# Mutating a minibinder against a YpoC-like protein

The target is a YpoC-like domain-containing protein from Bacillaceae. Its binding site is a mostly helical surface where aromatic and aliphatic side chains lie among charged ones.

Target sequence: MMGGCIIAVPEELLTPFFFPDESMEWKEEYSSGYFPEITFIHEAAHYAGLNSMKPWEHREDAIPSLLAAWGDTISSLRNHFKERKPHETKMGMKQATGLFLQYLFWTNGNPVCFPLAKIEKLPGKPVNVHERLSFILSRPTLYHSFIQLEELMKEQEKQYAKLKLSQ

Starting binder, 65 residues: DFILERVKRHLKNLSGEDEELFKEFIRETYGNVSFSEYPKSEEDIELMIEHIADEFEEYKKEKNA

Co-folded model of the target and the binder:
Amino acid sequence: MMGGCIIAVPEELLTPFFFPDESMEWKEEYSSGYFPEITFIHEAAHYAGLNSMKPWEHREDAIPSLLAAWGDTISSLRNHFKERKPHETKMGMKQATGLFLQYLFWTNGNPVCFPLAKIEKLPGKPVNVHERLSFILSRPTLYHSFIQLEELMKEQEKQYAKLKLSQ
Amino acid sequence: DFILERVKRHLKNLSGEDEELFKEFIRETYGNVSFSEYPKSEEDIELMIEHIADEFEEYKKEKNA
């Protein structure tokens, strides 16, 4: 692999919660597969005009790897909460929230886009998702935030099933 | 909210200034969140109670420091 480089986070993804330094690492290997575990990497390529995979256009191919990464992340997070590891909890919540946002948008056929108000335009979404996500982003290390994030994901899985039926 | 009542029992039934401080803690940290809005396993309820109690003890230390 060609060595990684640092790219500026596109305007559509600028948010201190995910990118406090406003930069992210790009590696050429990201252009040829689905990497939902690398938060918003496909959106970054899209908004930067790079030629790469667009999981929101191929969601039946992309979603399985996202759900696998979600499962691993949630399992680790639950252990971090049980063991009272706040640094690991904060990092895990960032990862899990990113996976949820990708799931929310990709199941609606869209790349992730900030500000969060953009969620209001999505046809398939959990009830009050904007308010619930805003709480999680402001208080990411609360156990309540973790439980709410899990519920949001379960609700979106139901929404995705509904969206597929209306095809 | 039954979760908050169980937290108070876990903290051995707060009294006096600690009870008012707990109300302040909940408002500052959680706002108007309903803790019982979603289905939860008993394990999740127990962990939530323990974590809220721990968060309050940390809040008290910061207020008294």
């Amino acid at each position: 692999m060609m060595g990684g480089c640092i790219i500026a986070v596109p305007e559509e993804l600028l948010t201190p919660f995910f990118f406090p330094d406003e930069s992210m690492e790009w590696k050429e290997e990201y252009s040829s597969g689905y990497f939902p575990e690398i938060t918003f990497i496909h959106e970054a390529a899209h908004y930067a005009g790079l030629n790469s995979m667009k999981p929101w256009e191929h969601r039946e191919d992309a979603i399985p790897s996202l759900l696998a990464a979600w499962g691993d992340t949630i399992s680790s997070l639950r252990n971090h909460f049980k063991e009272r590891k706040p640094h690991e909890t904060k990092m895990g919540m960032k990862q899990a929230t990113g996976l949820f946002l990708q799931y929310l948008f990709w199941t609606n056929g869209n790349p992730v886009c900030f500000p969060l108000a953009k969620i209001e335009k999505l046809p398939g979404k959990p009830v009050n998702v904007h308010e619930r996500l805003s709480f999680i982003l402001s208080r990411p290390t609360l156990y309540h935030s973790f439980i709410q994030l899990e519920e949001l994901m379960k609700e979106q899985e139901k929404q995705y099933a509904k969206l597929k039926l209306s095809q | 909210d039954f979760i908050l009542e169980r937290v108070k029992r876990h903290l051995k039934n707060l009294s006096g200034e600690d009870e008012e401080l707990f109300k302040e803690f909940i408002r500052e940290t959680y706002g108007n969140v309903s803790f019982s809005e979603y289905p939860k396993s008993e394990e999740d309820i127990e962990l939530m109670i323990e974590h809220i109690a721990d968060e309050f003890e940390e809040y008290k230390k910061e207020k008294n420091a």

All structures and binding effects described here are computed, not measured.

The binder initially meets the site with its second helix, its third helix and the loop between them. Helix 2 touches target R139, L142 and H144, while the loop reaches target R132, F135, H144, Q148 and E151. Helix 3 lies across target Y143 and I147 and forms salt bridges with target R78, K82 and R84.

Each mutant is built on, and compared with, the current lead, meaning the best design so far. Mutations are always in the binder.

## L47I

In the L47I mutant, the binder's predicted hold on the target is about the same. Leucine 47, in helix 3, rests against target K82 and Y143, and isoleucine does likewise. Moving the branch of this aliphatic side chain seems to matter little, and the starting design remains the current lead.

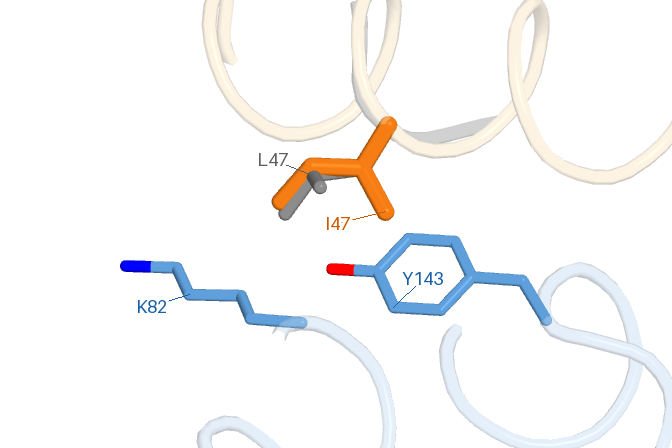
L47I beside target K82 and Y143, with the old side chain in gray, the new one in orange and target residues in blue. In every panel, a dashed line is a polar contact in that particular model; the text follows the consensus of the predictions, so the two can differ.

## F35L and P39L

Here F35L and P39L together raise predicted binding. Both sit in the loop. Position 35 only grazes target H144 with either side chain, whereas position 39 goes from a proline brushing target E151 to a leucine packed against target I147.

That new hydrophobic contact plausibly outweighs the loss of binder H51's contacts with target R84, although neither mutation is tested alone. The double mutant becomes the current lead.

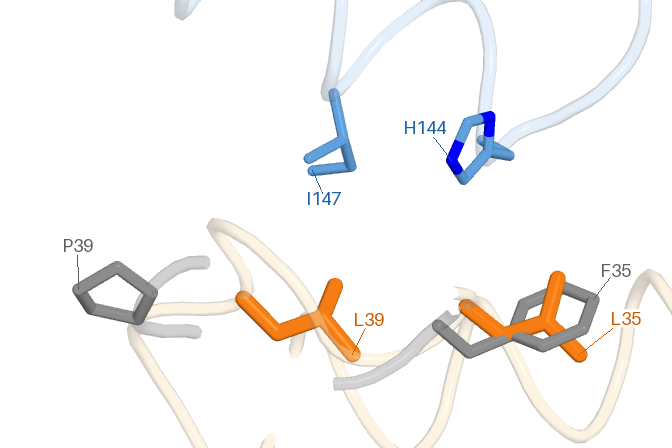
F35L and P39L with target H144 and I147, the old binder superimposed on the new pose.

## Y30D

Predicted binding after Y30D is sharply reduced. The helix 2 tyrosine lies against target L142 and H144, but with aspartate the binder cannot be placed reliably. A short, charged side chain probably cannot cover the surface that the ring covers, and it is costly to strip of water. Y30 stays.

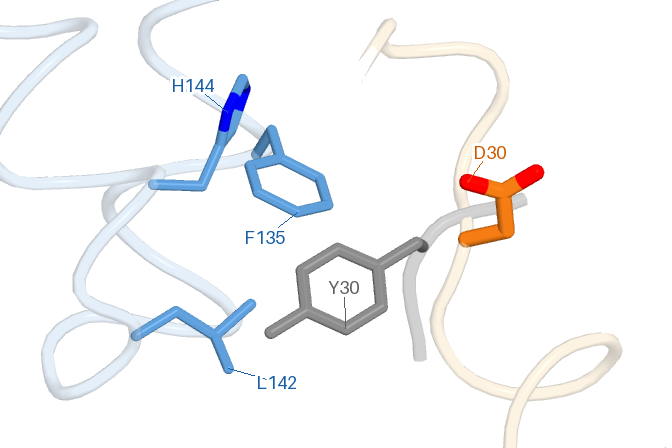
Y30D with target F135, L142 and H144.

## D44L

In the D44L mutant, the modelled hold on the target is much weaker. Aspartate 44, in helix 3, forms a salt bridge with target R78, hydrogen-bonds to target Y143 and touches target I147. Leucine merely skims R78.

The whole binder shifts, and despite some new contacts, its E28 and T29 lose their backbone hydrogen bonds to target R139. A polar group at 44 may help set the pose. The mutation is dropped.

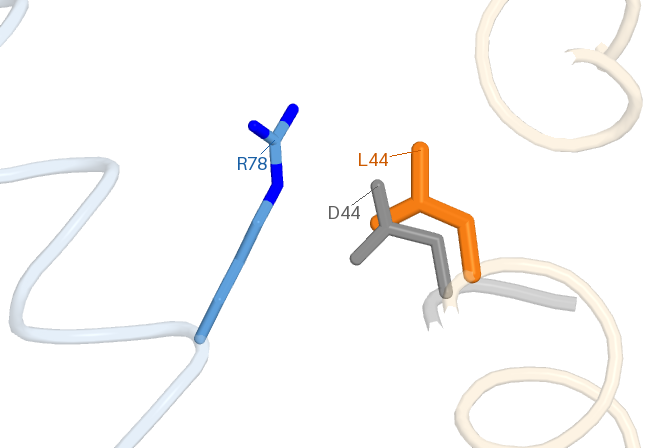
D44L near target R78, the old binder superimposed on the new pose.

## E55S

Here E55S keeps predicted binding roughly steady. The helix 3 glutamate leans on target L142, while the shorter serine makes no lasting contact, which suggests that this interaction contributes little. The current lead keeps E55.

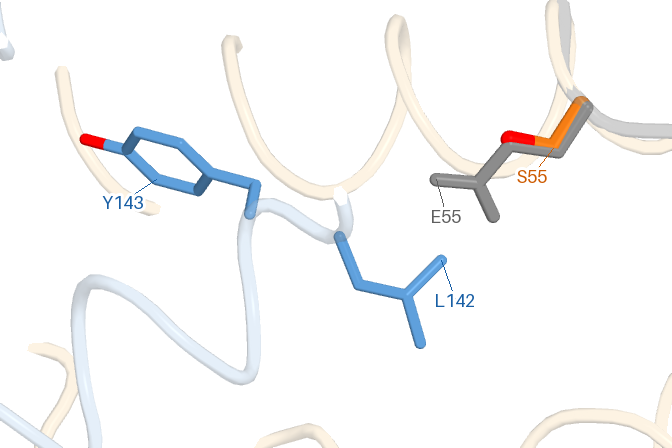
E55S with target L142 and Y143.

## D44Q

Computed binding after D44Q is improved. Glutamine stays against target I147 but gives up the salt bridge to target R78 and the hydrogen bond to target Y143. Elsewhere, binder H51 regains its packing against target R84.

The contacts alone do not explain the gain well. One possibility is that a neutral amide preserves the polarity that leucine lacks while removing a negative charge near target E150. This mutant becomes the current lead.

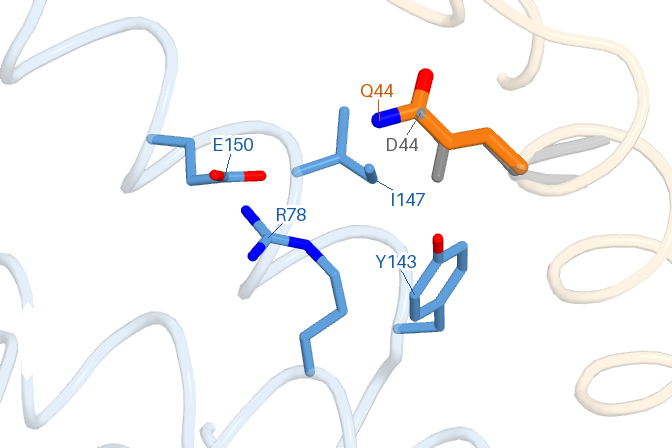
D44Q among target R78, Y143, I147 and E150.

## S34T and Q44F

With S34T and Q44F, the binder's expected hold is far weaker. In the current lead, loop residue S34 scarcely reaches target H144 and Q44 sits against target I147, but the mutant has no dependable pose. A bulky ring may fit poorly at 44, though the threonine could share the blame. Neither mutation is kept.

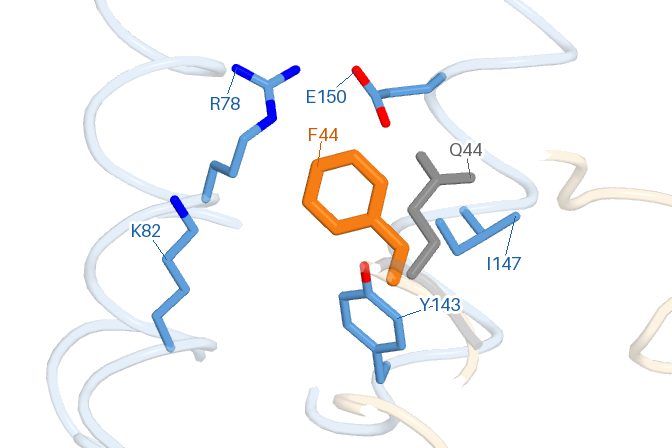
Q44F with target R78, K82, Y143, I147 and E150, the mutant superimposed on the earlier design's pose.

## E43T and Q44W

Here E43T and Q44W, both in helix 3, greatly lower predicted binding. Threonine loses the glutamate's salt bridge to target K82. Tryptophan still touches target I147, but binder L39 no longer does, and binder L47 and E50 part from target K82 and R84, respectively.

New contacts from binder Y38 and E55 evidently do not compensate. The large indole may disturb its neighbors, but its effect cannot be separated from that of E43T. Both are discarded.

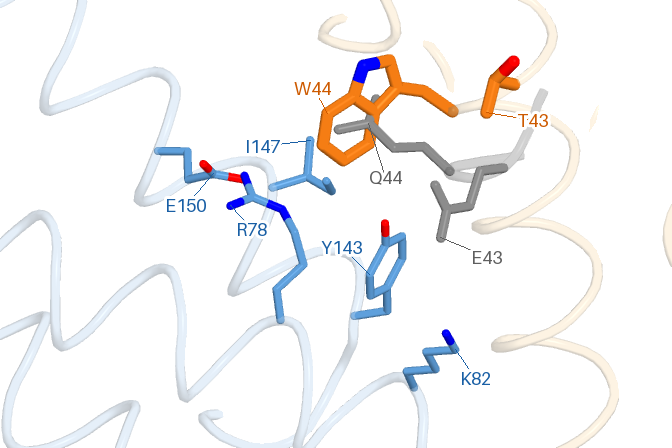
E43T and Q44W with target R78, K82, Y143, I147 and E150.

## V33Q

Modelled binding after V33Q is improved. The loop valine packs against target F135 and H144. Glutamine preserves that packing and adds a hydrogen bond to H144, while binder Y38 settles against target Q148.

Glutamine probably suits this spot because its methylenes can lie along a ring while its amide reaches a polar partner. V33Q joins the current lead.

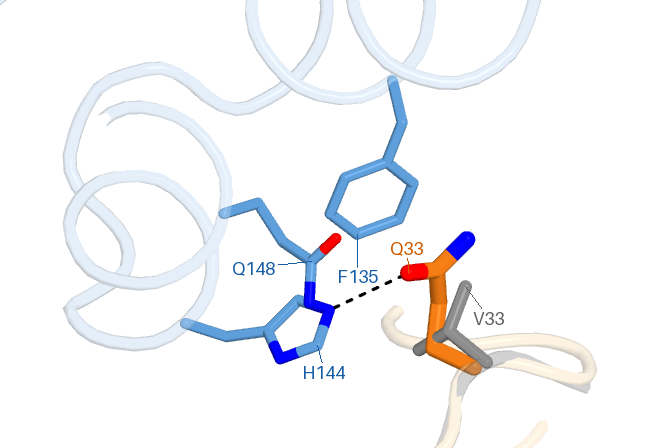
V33Q with target F135, H144 and Q148.

## Q44F and M48Q

In the mutant carrying Q44F and M48Q, the predicted hold is much weaker. Phenylalanine 44 leaves target I147 and only brushes target R78. A helical turn away, methionine 48 spans target Y143 and H144, whereas glutamine keeps just Y143.

Binder T29 also loses its backbone hydrogen bond to target R139, and binder K40 its salt bridge to target E151. Either mutation could be responsible, and neither is carried forward.

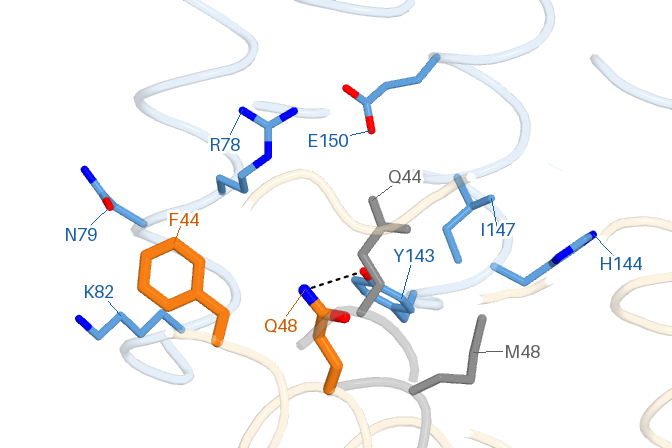
Q44F and M48Q with target residues including R78, Y143, H144 and I147.

## T29E

Here T29E leaves computed binding about level. The helix 2 threonine touches target L142 and hydrogen-bonds through its backbone to target R139. Glutamate exchanges these for packing and a salt bridge with R139, apparently an even trade. The current lead retains T29.

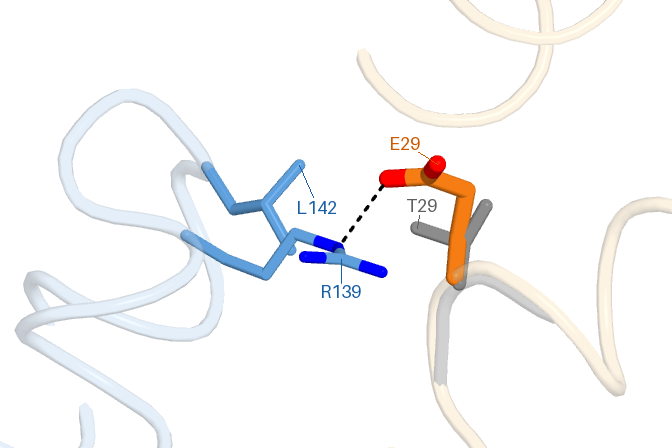
T29E with target R139 and L142.

## E28L

Predicted binding after E28L is essentially unchanged. This helix 2 residue bonds to target R139 through its backbone, which leucine offers just as glutamate does. That likely explains why so different a side chain is tolerated. E28 stays.

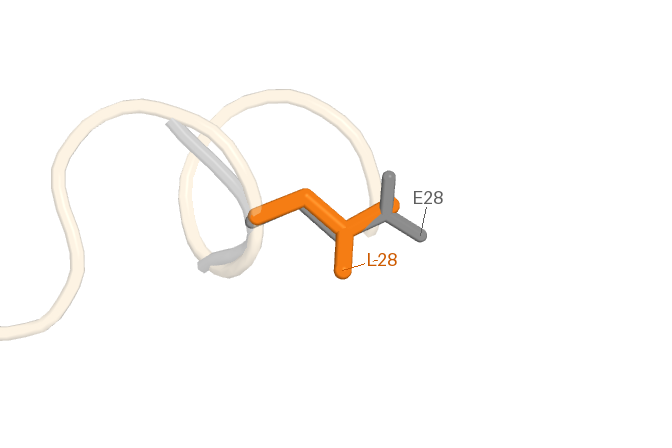
E28L, with no target residue near enough to be drawn.

## E50D

In the E50D mutant, the expected hold is much the same. The helix 3 glutamate forms a salt bridge with target R84, which the shorter aspartate hardly reaches. Binder D54 also pairs with that arginine and may cushion the loss. The mutation is not adopted.

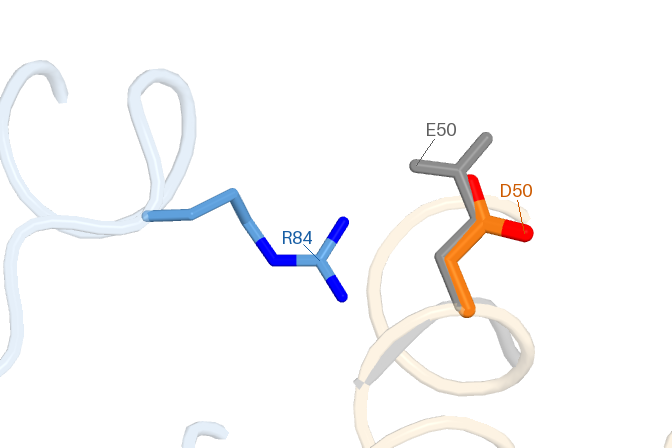
E50D beside target R84.

## E28Q and L47Y

Here E28Q and L47Y lower modelled binding. Glutamine 28 keeps the backbone bond to target R139, and tyrosine 47 still meets target K82 and Y143. However, binder H51 loses both its packing against target F81 and its hydrogen bond to that residue's backbone.

Since position 28 tolerates leucine, crowding by the tyrosine, one turn from H51, is the likelier cause, though it is not tested alone. The current lead stands.

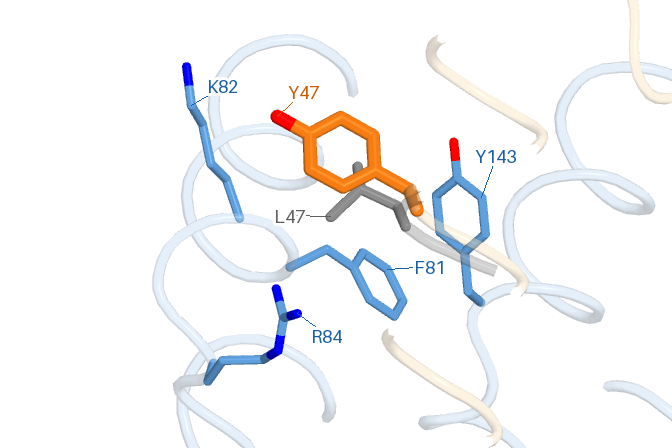
L47Y with target F81, K82, R84 and Y143.

## M48F

Predicted binding after M48F is greatly reduced. Phenylalanine touches target Y143 and H144 just as methionine does, so the contacts do not explain the drop. Perhaps a flexible chain fits against these rings in a way that a rigid one cannot. M48 is retained.

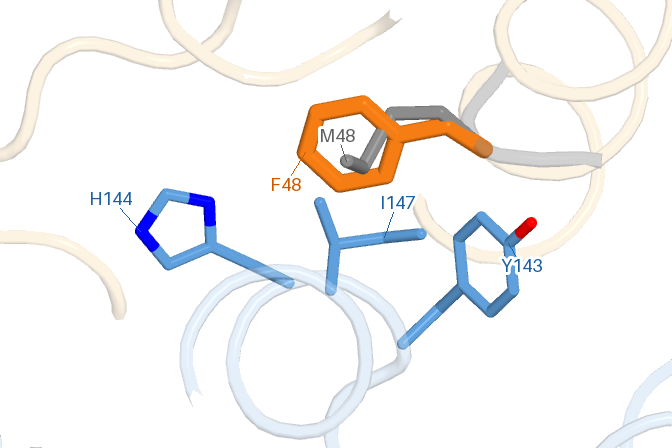
M48F with target Y143, H144 and I147.

## E43D

In the E43D mutant, the computed hold is about unchanged. Shortening the side chain breaks the salt bridge with target K82, and binder Q44 slips off target I147. Neither contact appears essential in this setting, and the current lead keeps E43.

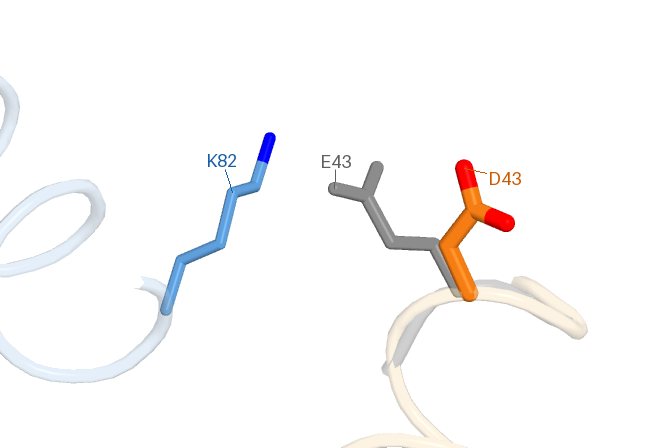
E43D near target K82.

## The resulting design

The best design carries V33Q, F35L, P39L and D44Q. It is predicted to bind far better than the starting design, and its interface is modelled with confidence.

Final sequence: DFILERVKRHLKNLSGEDEELFKEFIRETYGNQSLSEYLKSEEQIELMIEHIADEFEEYKKEKNA

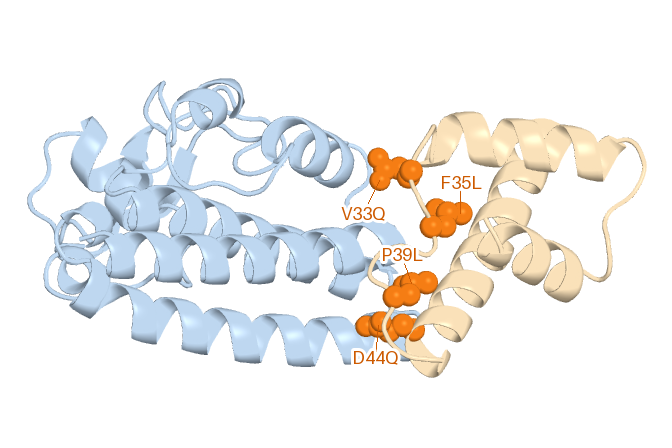
The whole final complex, with the target in pale blue, the binder in pale orange and the side chains that differ from the start as orange spheres.

## What this target wants from a binder

The predictions favor a binder that covers target L142, Y143, H144 and I147 with well-fitted side chains. That means tyrosine at binder position 30, methionine at 48, and leucine or isoleucine at 47. In the loop, they favor glutamine at 33, which both packs and hydrogen-bonds, and the leucine pair at 35 and 39. At 44, neutral but polar glutamine does best among the residues tried.

Around this center, the favored models keep binder H51 against target F81 and the backbone of helix 2 bonded to target R139. Binder positions 28, 29, 43, 50 and 55 are more forgiving, each accepting a single substitution with little predicted effect.

The predictions argue against aspartate at 30, leucine at 44 and phenylalanine at 48. Aromatic residues at 44 or 47 and glutamine at 48 also look unfavorable, although that evidence comes only from double mutants.